# A minibinder against an ESX-1 secretion-associated protein

The target was an ESX-1 secretion-associated protein from Actinophytocola sp., possibly a single domain of it. Its site lay along helices, where leucines, valines and aromatic side chains formed a long nonpolar strip bordered by charged residues.

Target sequence: MSPNLGVEIQSLREDAKVWDQAASDIAEPKRAVSGLTVNGGQDVTGMGERMGVDQTYERARRKVEELLGQGQEYLGVLADTLIAVANDYQAREQGSERGFRALDGELEGN

Starting binder, 66 residues: MSLLEKILLMMIQAEVHLAKAAKKFGLPKEEELAKEAKEQVKSWAKGIGVSEEEFERILKEIEAQH

Backbone model:
């Protein structure tokens, strides 16, 4: 295990950056979908023949917006958790190295 | 591949890394978070039309790569 420790920790951090960037990239398409609801204020005449189509469109738009928002949230949570794993693992390994170095001579002094 | 499908694949990759690292290094708190994350990603996948069976197949393929 020890020979690949640094590579494994860096891989976790690199993947977390990818997921965090993906979460950030979802914001633009999510805003675009959210904005597709603004036509109602300009059409106040109450033309009933389009109400069923508008409700179907709005339901689909809201579902897509919801899925994008959940995706953004979940990717952010996964990224943060992956960083926590990397940090906790590094601290655990440094604790083992510290115990080994304390009395038996240090070989990892950099 | 659709945007939502790309997001699902990224979520599965992230969850697989979390679960493997947490188990490998004996991090019980993170193991529980990984289990909860898997259920949330599975539920999200169902919302975009990916069945539980298809989700598990994709998960196993990604696990085999790591």
């Amino acid at each position: 295990m020890s020979p690949n420790l640094g590579v494994e920790i860096q891989s976790l951090r690199e993947d977390a950056k990818v997921w965090d960037q993906a979460a950030s990239d979802i914001a633009e398409p999510k805003r675009a979908v959210s904005g597709l609801t603004v036509n109602g204020g300009q059409d106040v005449t109450g033309m009933g023949e389009r109400m069923g189509v508008d409700q179907t469109y709005e339901r689909a738009r809201r579902k897509v917006e919801e899925l994008l928002g959940q995706g953004q949230e979940y990717l952010g949570v996964l990224a943060d958790t992956l960083i926590a794993v990397a940090n906790d693992y590094q601290a655990r390994e440094q604790g083992s190295e510290r115990g080994f170095r304390a009395l038996d001579g240090e070989l990892e002094g950099n | 591949m659709s945007l939502l499908e790309k997001i699902l694949l990224m979520m599965i990759q992230a969850e697989v890394h979390l679960a493997k690292a947490a188990k490998k290094f004996g991090l019980p708190k993170e193991e529980e978070l990984a289990k909860e994350a898997k259920e949330q990603v599975k539920s999200w996948a169902k919302g975009i039309g990916v069945s539980e069976e298809e989700f598990e197949r994709i998960l196993k393929e990604i696990e085999a790569q790591h």

All structures and changes in binding described here came from computation, and none from experiment. Each mutant was built on the running best and compared with it. Target residues are always identified as such, and all others belong to the binder.

## Helix 1 and neighbouring contacts on helix 2

The mutant p.Met11Ile + p.Ala21Gly was predicted to be deleterious. In helix 1, Met11 had rested against target Tyr74 and Leu75, and Ala21 against target Leu12. The mutant could not be placed reliably on the target, so its contacts were unknown. Branched isoleucine may have fitted less well than flexible methionine, and glycine both removes a methyl group and tends to loosen a helix.

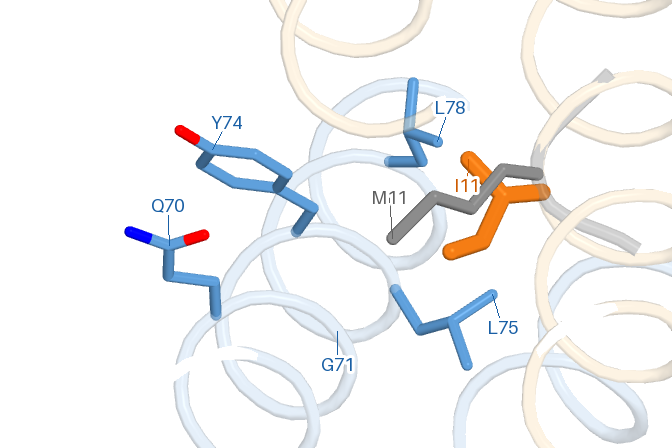
The p.Met11Ile replacement overlaid on the earlier pose near target Tyr74, Leu75 and Leu78, with the old side chain gray, the new one orange and target residues blue. Dashes in these pictures mark polar contacts in a single prediction; some don't hold up in repeat predictions, and the text doesn't count them.

The prediction for p.Leu3Asn + p.Glu30Gln was deleterious, with no dependable binding arrangement. Leu3 had touched target Pro29 and Leu68, which short, polar asparagine would probably cover poorly. Glu30, in helix 2, had lain against target Val85, close to the like charge of target Asp88. Glutamine should remove that repulsion, but any gain did not rescue the pair.

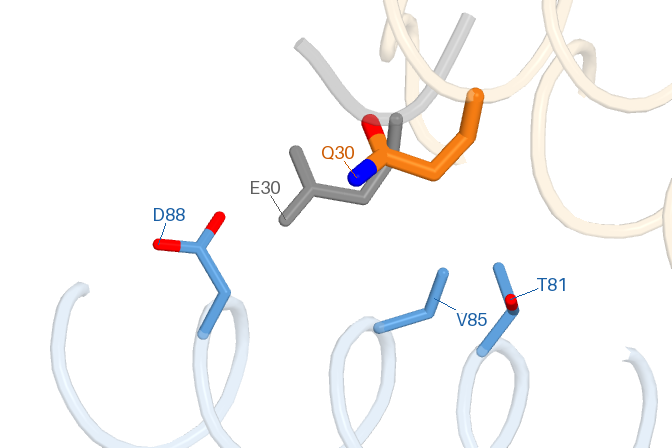
The p.Glu30Gln replacement beside target Thr81, Val85 and Asp88.

Combining p.Glu15Met + p.Gln40Asp was predicted to be deleterious. Glu15 had only grazed target Leu78, while Gln40 in helix 2 had leaned on target Tyr74. The model settled on no clear complex. Aspartate is shorter than glutamine, charged and less suited to helices, so it may have been a poor neighbour for the ring.

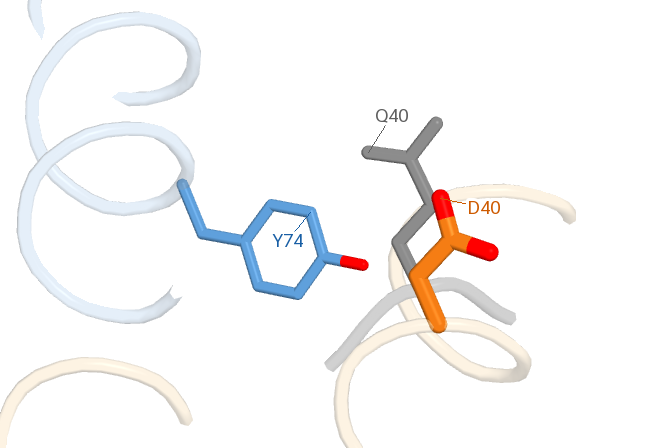
The p.Gln40Asp replacement next to target Tyr74.

For p.Met10Asp + p.Ala14Pro, the predicted effect was deleterious. Met10 had covered target Trp19 and Ala22, and Ala14 had sat against target Trp19 and Leu78. No trustworthy pose emerged, and either replacement could explain that. Aspartate would bring a charge into nonpolar packing, while proline would interrupt the backbone hydrogen bonds of helix 1.

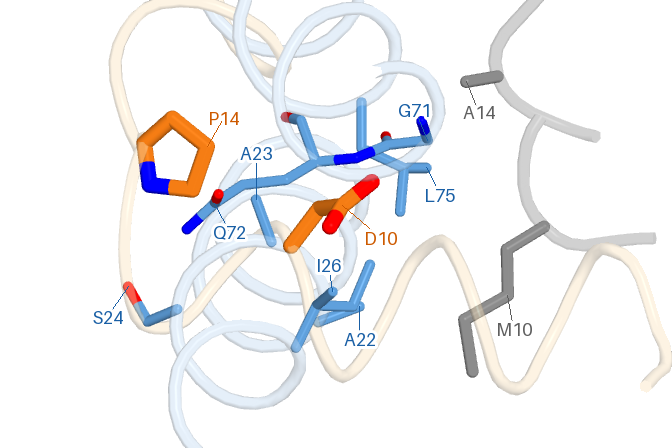
The p.Met10Asp + p.Ala14Pro replacements overlaid on the earlier pose, with target residues including Ala22, Ile26 and Leu75.

## Helix 1 around position 25

The pair p.Gln13Arg + p.Phe25Val was predicted to be deleterious and left the binder's position uncertain. Gln13 had packed against target Trp19, and Phe25, at the end of helix 1, against target Tyr89. Valine probably could not match the reach and flat surface of the phenyl ring, although the longer, charged Arg13 may also have contributed.

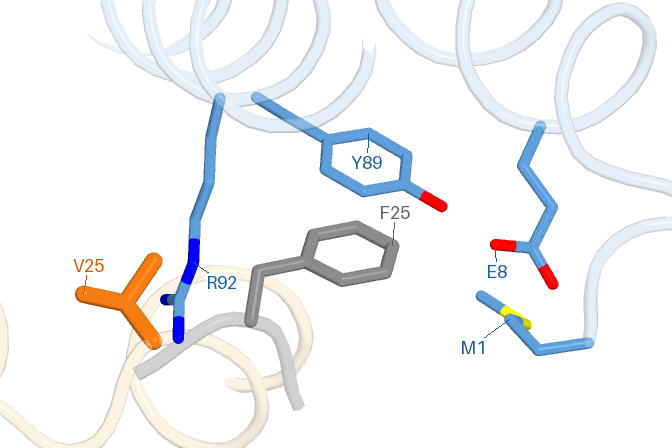
The p.Phe25Val replacement superimposed on the earlier pose near target Glu8, Tyr89 and Arg92.

With p.Ala14Val + p.Phe25Ile, the prediction was deleterious, and no convincing complex formed. Both positions stayed nonpolar but gained a branch close to the backbone. Valine may have crowded the space Ala14 had occupied by target Trp19 and Leu78, and isoleucine offered target Tyr89 no aromatic face.

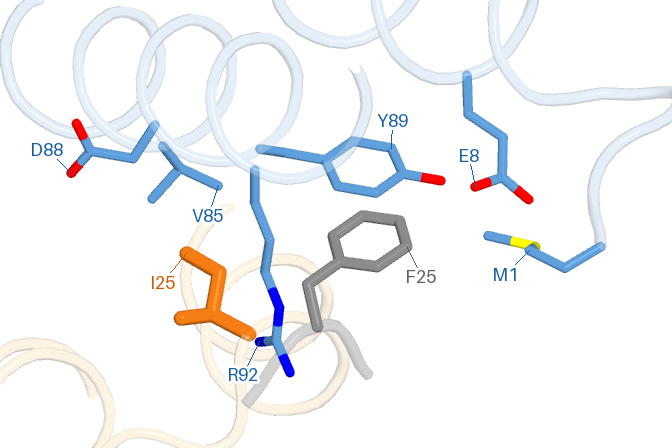
The p.Phe25Ile replacement overlaid on the earlier pose near target Val85, Tyr89 and Arg92.

The mutant p.Phe25Arg + p.Gln40Glu was predicted to be deleterious. It put charges where neutral side chains had met target Tyr89 and Tyr74, respectively, and its placement was unreliable. Arginine can stack on tyrosine, but here it may have been repelled by target Arg92. Glutamate kept the shape of Gln40 but would be costlier to shield from water.

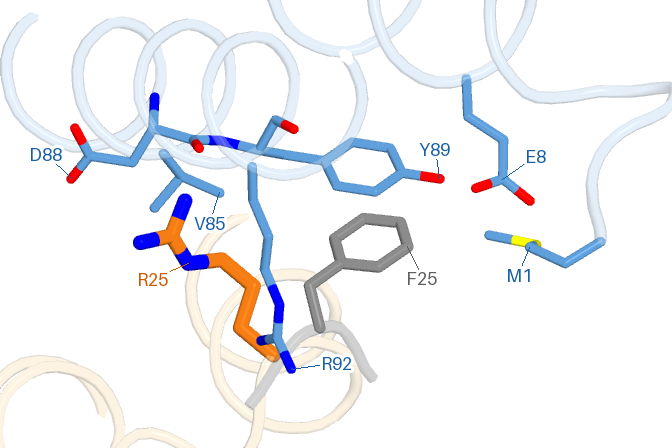
The p.Phe25Arg replacement superimposed on the earlier pose among target Glu8, Asp88, Tyr89 and Arg92.

Making p.Lys24Leu + p.Phe25Lys was predicted to be deleterious. Leucine could not preserve the salt bridge from Lys24 to target Glu8, and lysine removed the ring that had met target Tyr89. Without a credible pose, there was no evidence that the shifted charge found a partner. The starting design remained the running best.

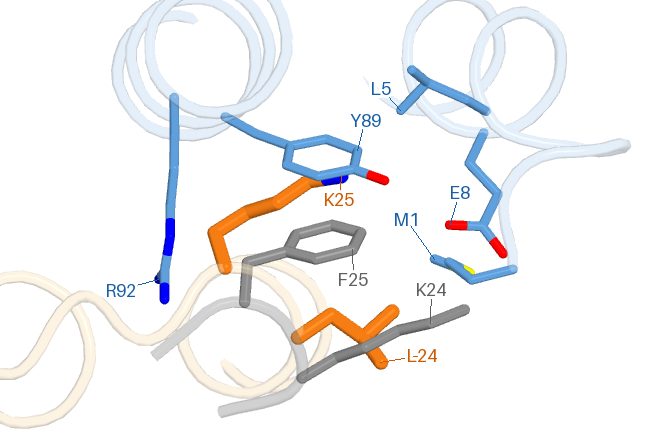
The p.Lys24Leu + p.Phe25Lys replacements overlaid on the earlier pose near target Leu5, Glu8 and Tyr89.

## Helix 2, the loop and the first half of helix 1

The combination p.Glu31Met + p.Ala37Arg was predicted to be beneficial. Ala37 in helix 2 had hardly reached target Leu78, whereas Arg37 lay across target Val77 and Leu78, and Leu18 gained contact with target Leu82. Arginine's long hydrocarbon stem can cover nonpolar surface while its charge stays in water. That was a plausible source of the gain, since neither Glu31 nor Met31 touched the target consistently, but the replacements were not tested separately. Both were carried forward in the new running best.

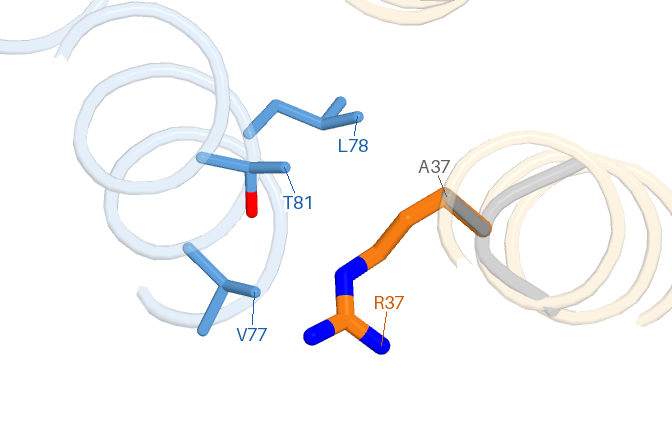
The p.Ala37Arg replacement beside target Val77, Leu78 and Thr81.

The predicted effect of p.Ala14Ile + p.Leu27Trp was strongly deleterious, and the binder had no well-defined position. Ala14 had fitted against target Trp19 and Leu78, and Leu27, in the loop, against target Val85 and Arg92. Both replacements added considerable bulk, which may have held the partners apart.

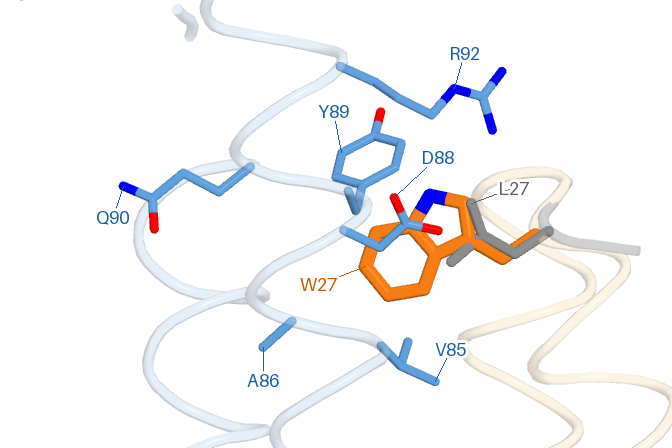
The p.Leu27Trp replacement overlaid on the earlier pose near target Val85, Asp88, Tyr89 and Arg92.

For p.Ile7Met + p.Met11Tyr, the prediction was strongly deleterious. Ile7 had met target Ile26, and Met11 had nestled against target Gly71, Tyr74 and Leu75. No reliable complex was found. A rigid tyrosine ring may not have fitted where methionine could bend, though Met7 could share the responsibility.

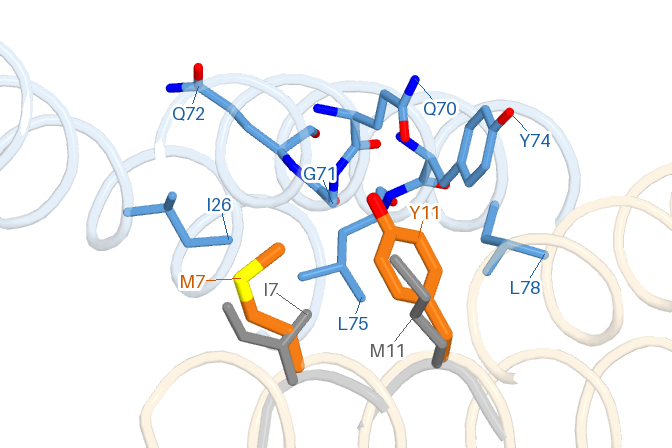
The p.Ile7Met + p.Met11Tyr replacements superimposed on the earlier pose near target Ile26, Gly71, Tyr74 and Leu75.

The mutant p.Leu3Arg + p.Leu27Ile was predicted to be strongly beneficial. Arg3 kept the contact with target Pro29 but not Leu68, and Ile27 kept target Val85 but not Arg92. Elsewhere, Leu18 reached target Leu78, Glu30 moved from target Val85 to Thr81, and Arg37 gained a backbone hydrogen bond with target Tyr74. Leu4 lost target Leu67, and His17 lost target Leu12. The replaced residues' own contacts did not explain the gain, which may have come from a resettling of the whole binder. This mutant became the running best.

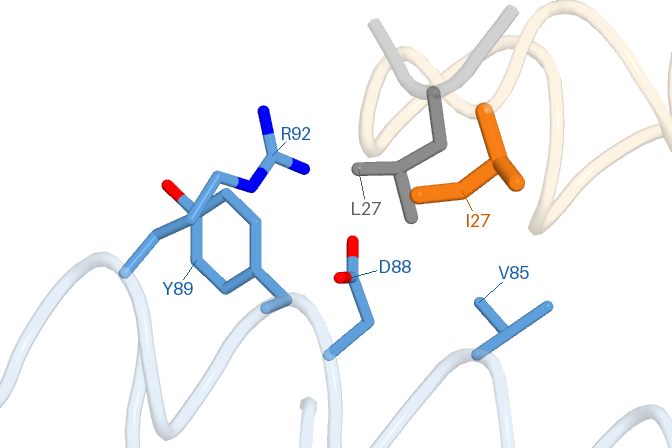
The p.Leu27Ile replacement beside target Val85, Asp88, Tyr89 and Arg92.

## Contacts around the target's aromatic residues and Thr81

The pair p.Gln13Phe + p.Glu30Val was predicted to be strongly deleterious, with no dependable pose. Gln13 had only brushed target Trp19 in the running best, and Glu30 had rested on target Thr81. Phenylalanine may have been too bulky beside the tryptophan, or valine too short and too poor a helix former. Extra hydrophobicity was evidently not enough.

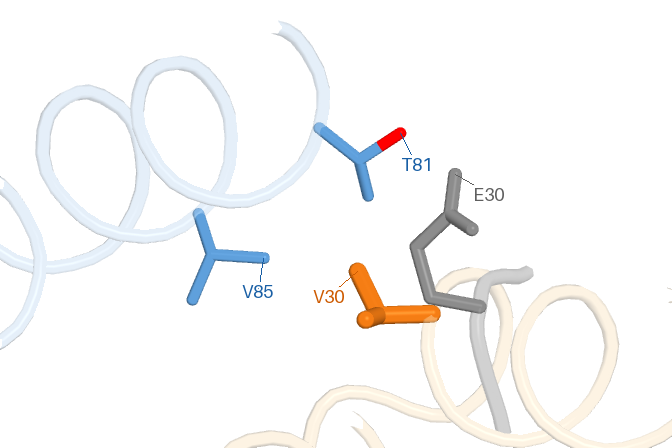
The p.Glu30Val replacement near target Thr81 and Val85.

With p.Glu15Leu + p.Gln40Ser, the prediction was deleterious. Leu15 packed against target Leu78, which Glu15 had merely skimmed, but Ser40 scarcely reached target Tyr74, the partner of Gln40. Leu4, Met11 and His17 gained contacts, while Leu18 lost target Leu78, Ile27 lost target Val85, and Phe25 lost a backbone hydrogen bond with target Arg92. The losses appeared to outweigh the new packing.

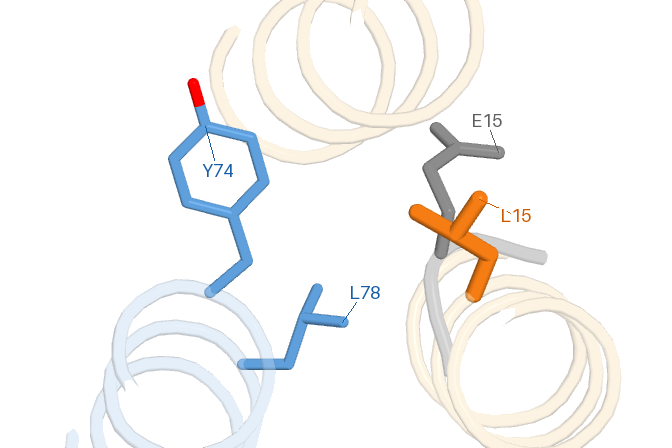
The p.Glu15Leu replacement next to target Tyr74 and Leu78.

The replacements p.Phe25Val + p.Trp44Phe were together predicted to be strongly deleterious. Val25 still touched target Tyr89 and added Val85, but lost target Leu12. In helix 2, Trp44 had spanned target Leu67, Gln70 and Gly71 and hydrogen-bonded to the backbone of target Leu67. Phe44, smaller and lacking the indole NH, kept only the packing on that leucine. Arg37 also lost its hydrogen bond, and a new one from Glu15 to target Tyr74 apparently did not compensate.

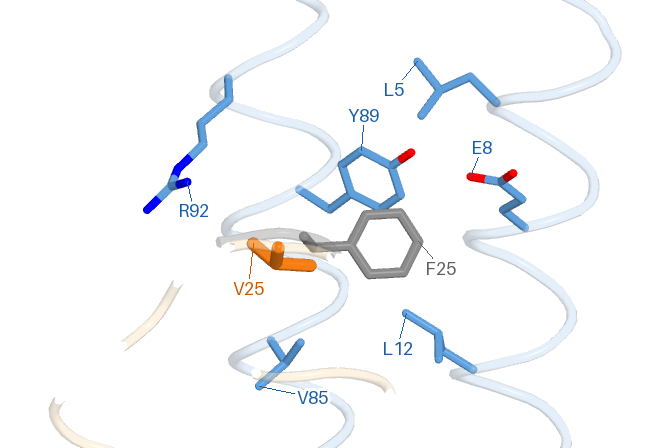
The p.Phe25Val replacement among target Leu12, Val85, Tyr89 and Arg92.

The mutant p.His17Gln + p.Glu30Tyr was predicted to be beneficial. His17 had made only glancing contact with target Asp15 and Trp19, whereas Gln17 packed against both and hydrogen-bonded to the tryptophan. Tyr30 extended the contact from target Thr81 to Ala84, Val85 and Asp88, and removed a negative charge from that aspartate's neighbourhood. Phe25 took over target Val85 from Ile27 but lost its backbone hydrogen bond. Either replacement could have driven the improvement, and both entered the running best.

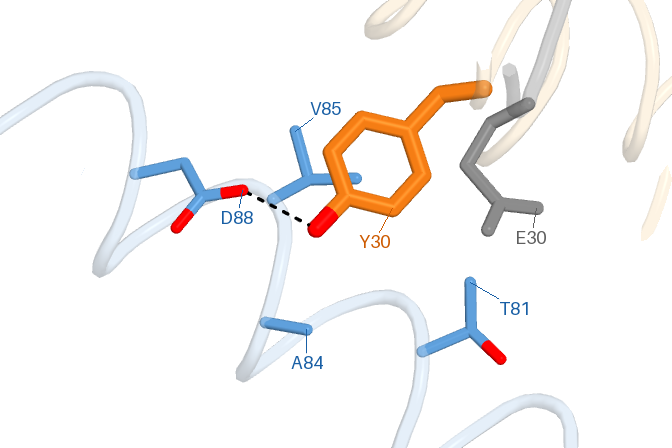
The p.Glu30Tyr replacement beside target Thr81, Ala84, Val85 and Asp88.

For p.Tyr30Trp + p.Gln40Val, the predicted effect was strongly deleterious. Trp30 still covered target Thr81, Ala84 and Val85 and formed a hydrogen bond to target Asp88, while Val40 still touched target Tyr74. Phe25 lost target Val85, but other contacts appeared, so the contacts did not account for so large a drop. Valine's low helix propensity was one possible cause.

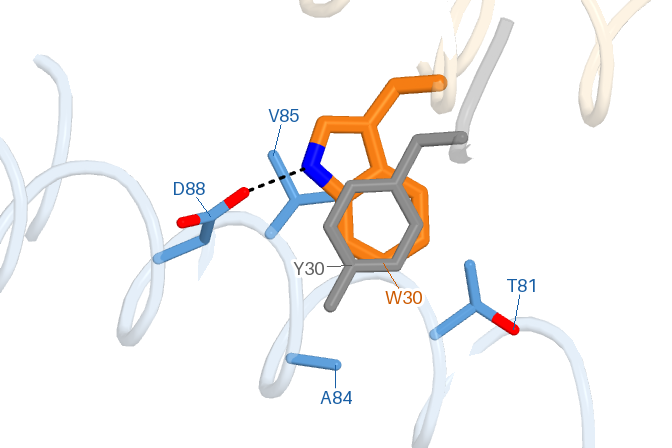
The p.Tyr30Trp replacement beside target Thr81, Ala84, Val85 and Asp88.

## The whole interface

The best design overall carried p.Leu3Arg + p.His17Gln + p.Leu27Ile + p.Glu30Tyr + p.Glu31Met + p.Ala37Arg. It was predicted to bind far better than the starting design, with a confidently modelled interface.

Final binder: MSRLEKILLMMIQAEVQLAKAAKKFGIPKYMELAKERKEQVKSWAKGIGVSEEEFERILKEIEAQH

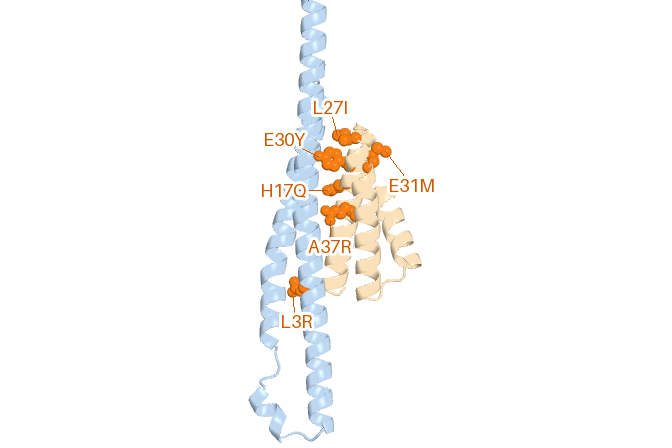
The final complex, with the target pale blue, the binder pale orange and side chains that differed from the start as orange spheres.

Because replacements came in pairs, the preferences at single positions remained inferences. Along helix 1, the predictions favored nonpolar side chains at Leu4, Ile7 and Leu18, flexible methionines at 10 and 11, and small alanines at 14 and 21. These covered the target strip around Trp19, Leu75 and Leu78. Polar partners suited its border, with Gln17 hydrogen-bonding to target Trp19 and Lys24 and Lys29 pairing with target Glu8 and Asp88.

The favored design also placed rings at Phe25 against target Tyr89, Tyr30 across target Thr81 to Asp88, and Trp44 on target Leu67, where it could donate a hydrogen bond. Long Arg37 and neutral Gln40 flanked target Tyr74, while Arg3 and Ile27 arrived together with the largest predicted gain. The predictions argued against bulk or proline at 14, a charge at 10, branched or aromatic residues at 11, loss of the ring at 25, short or acidic residues at 40, and tryptophan at 27 or 30.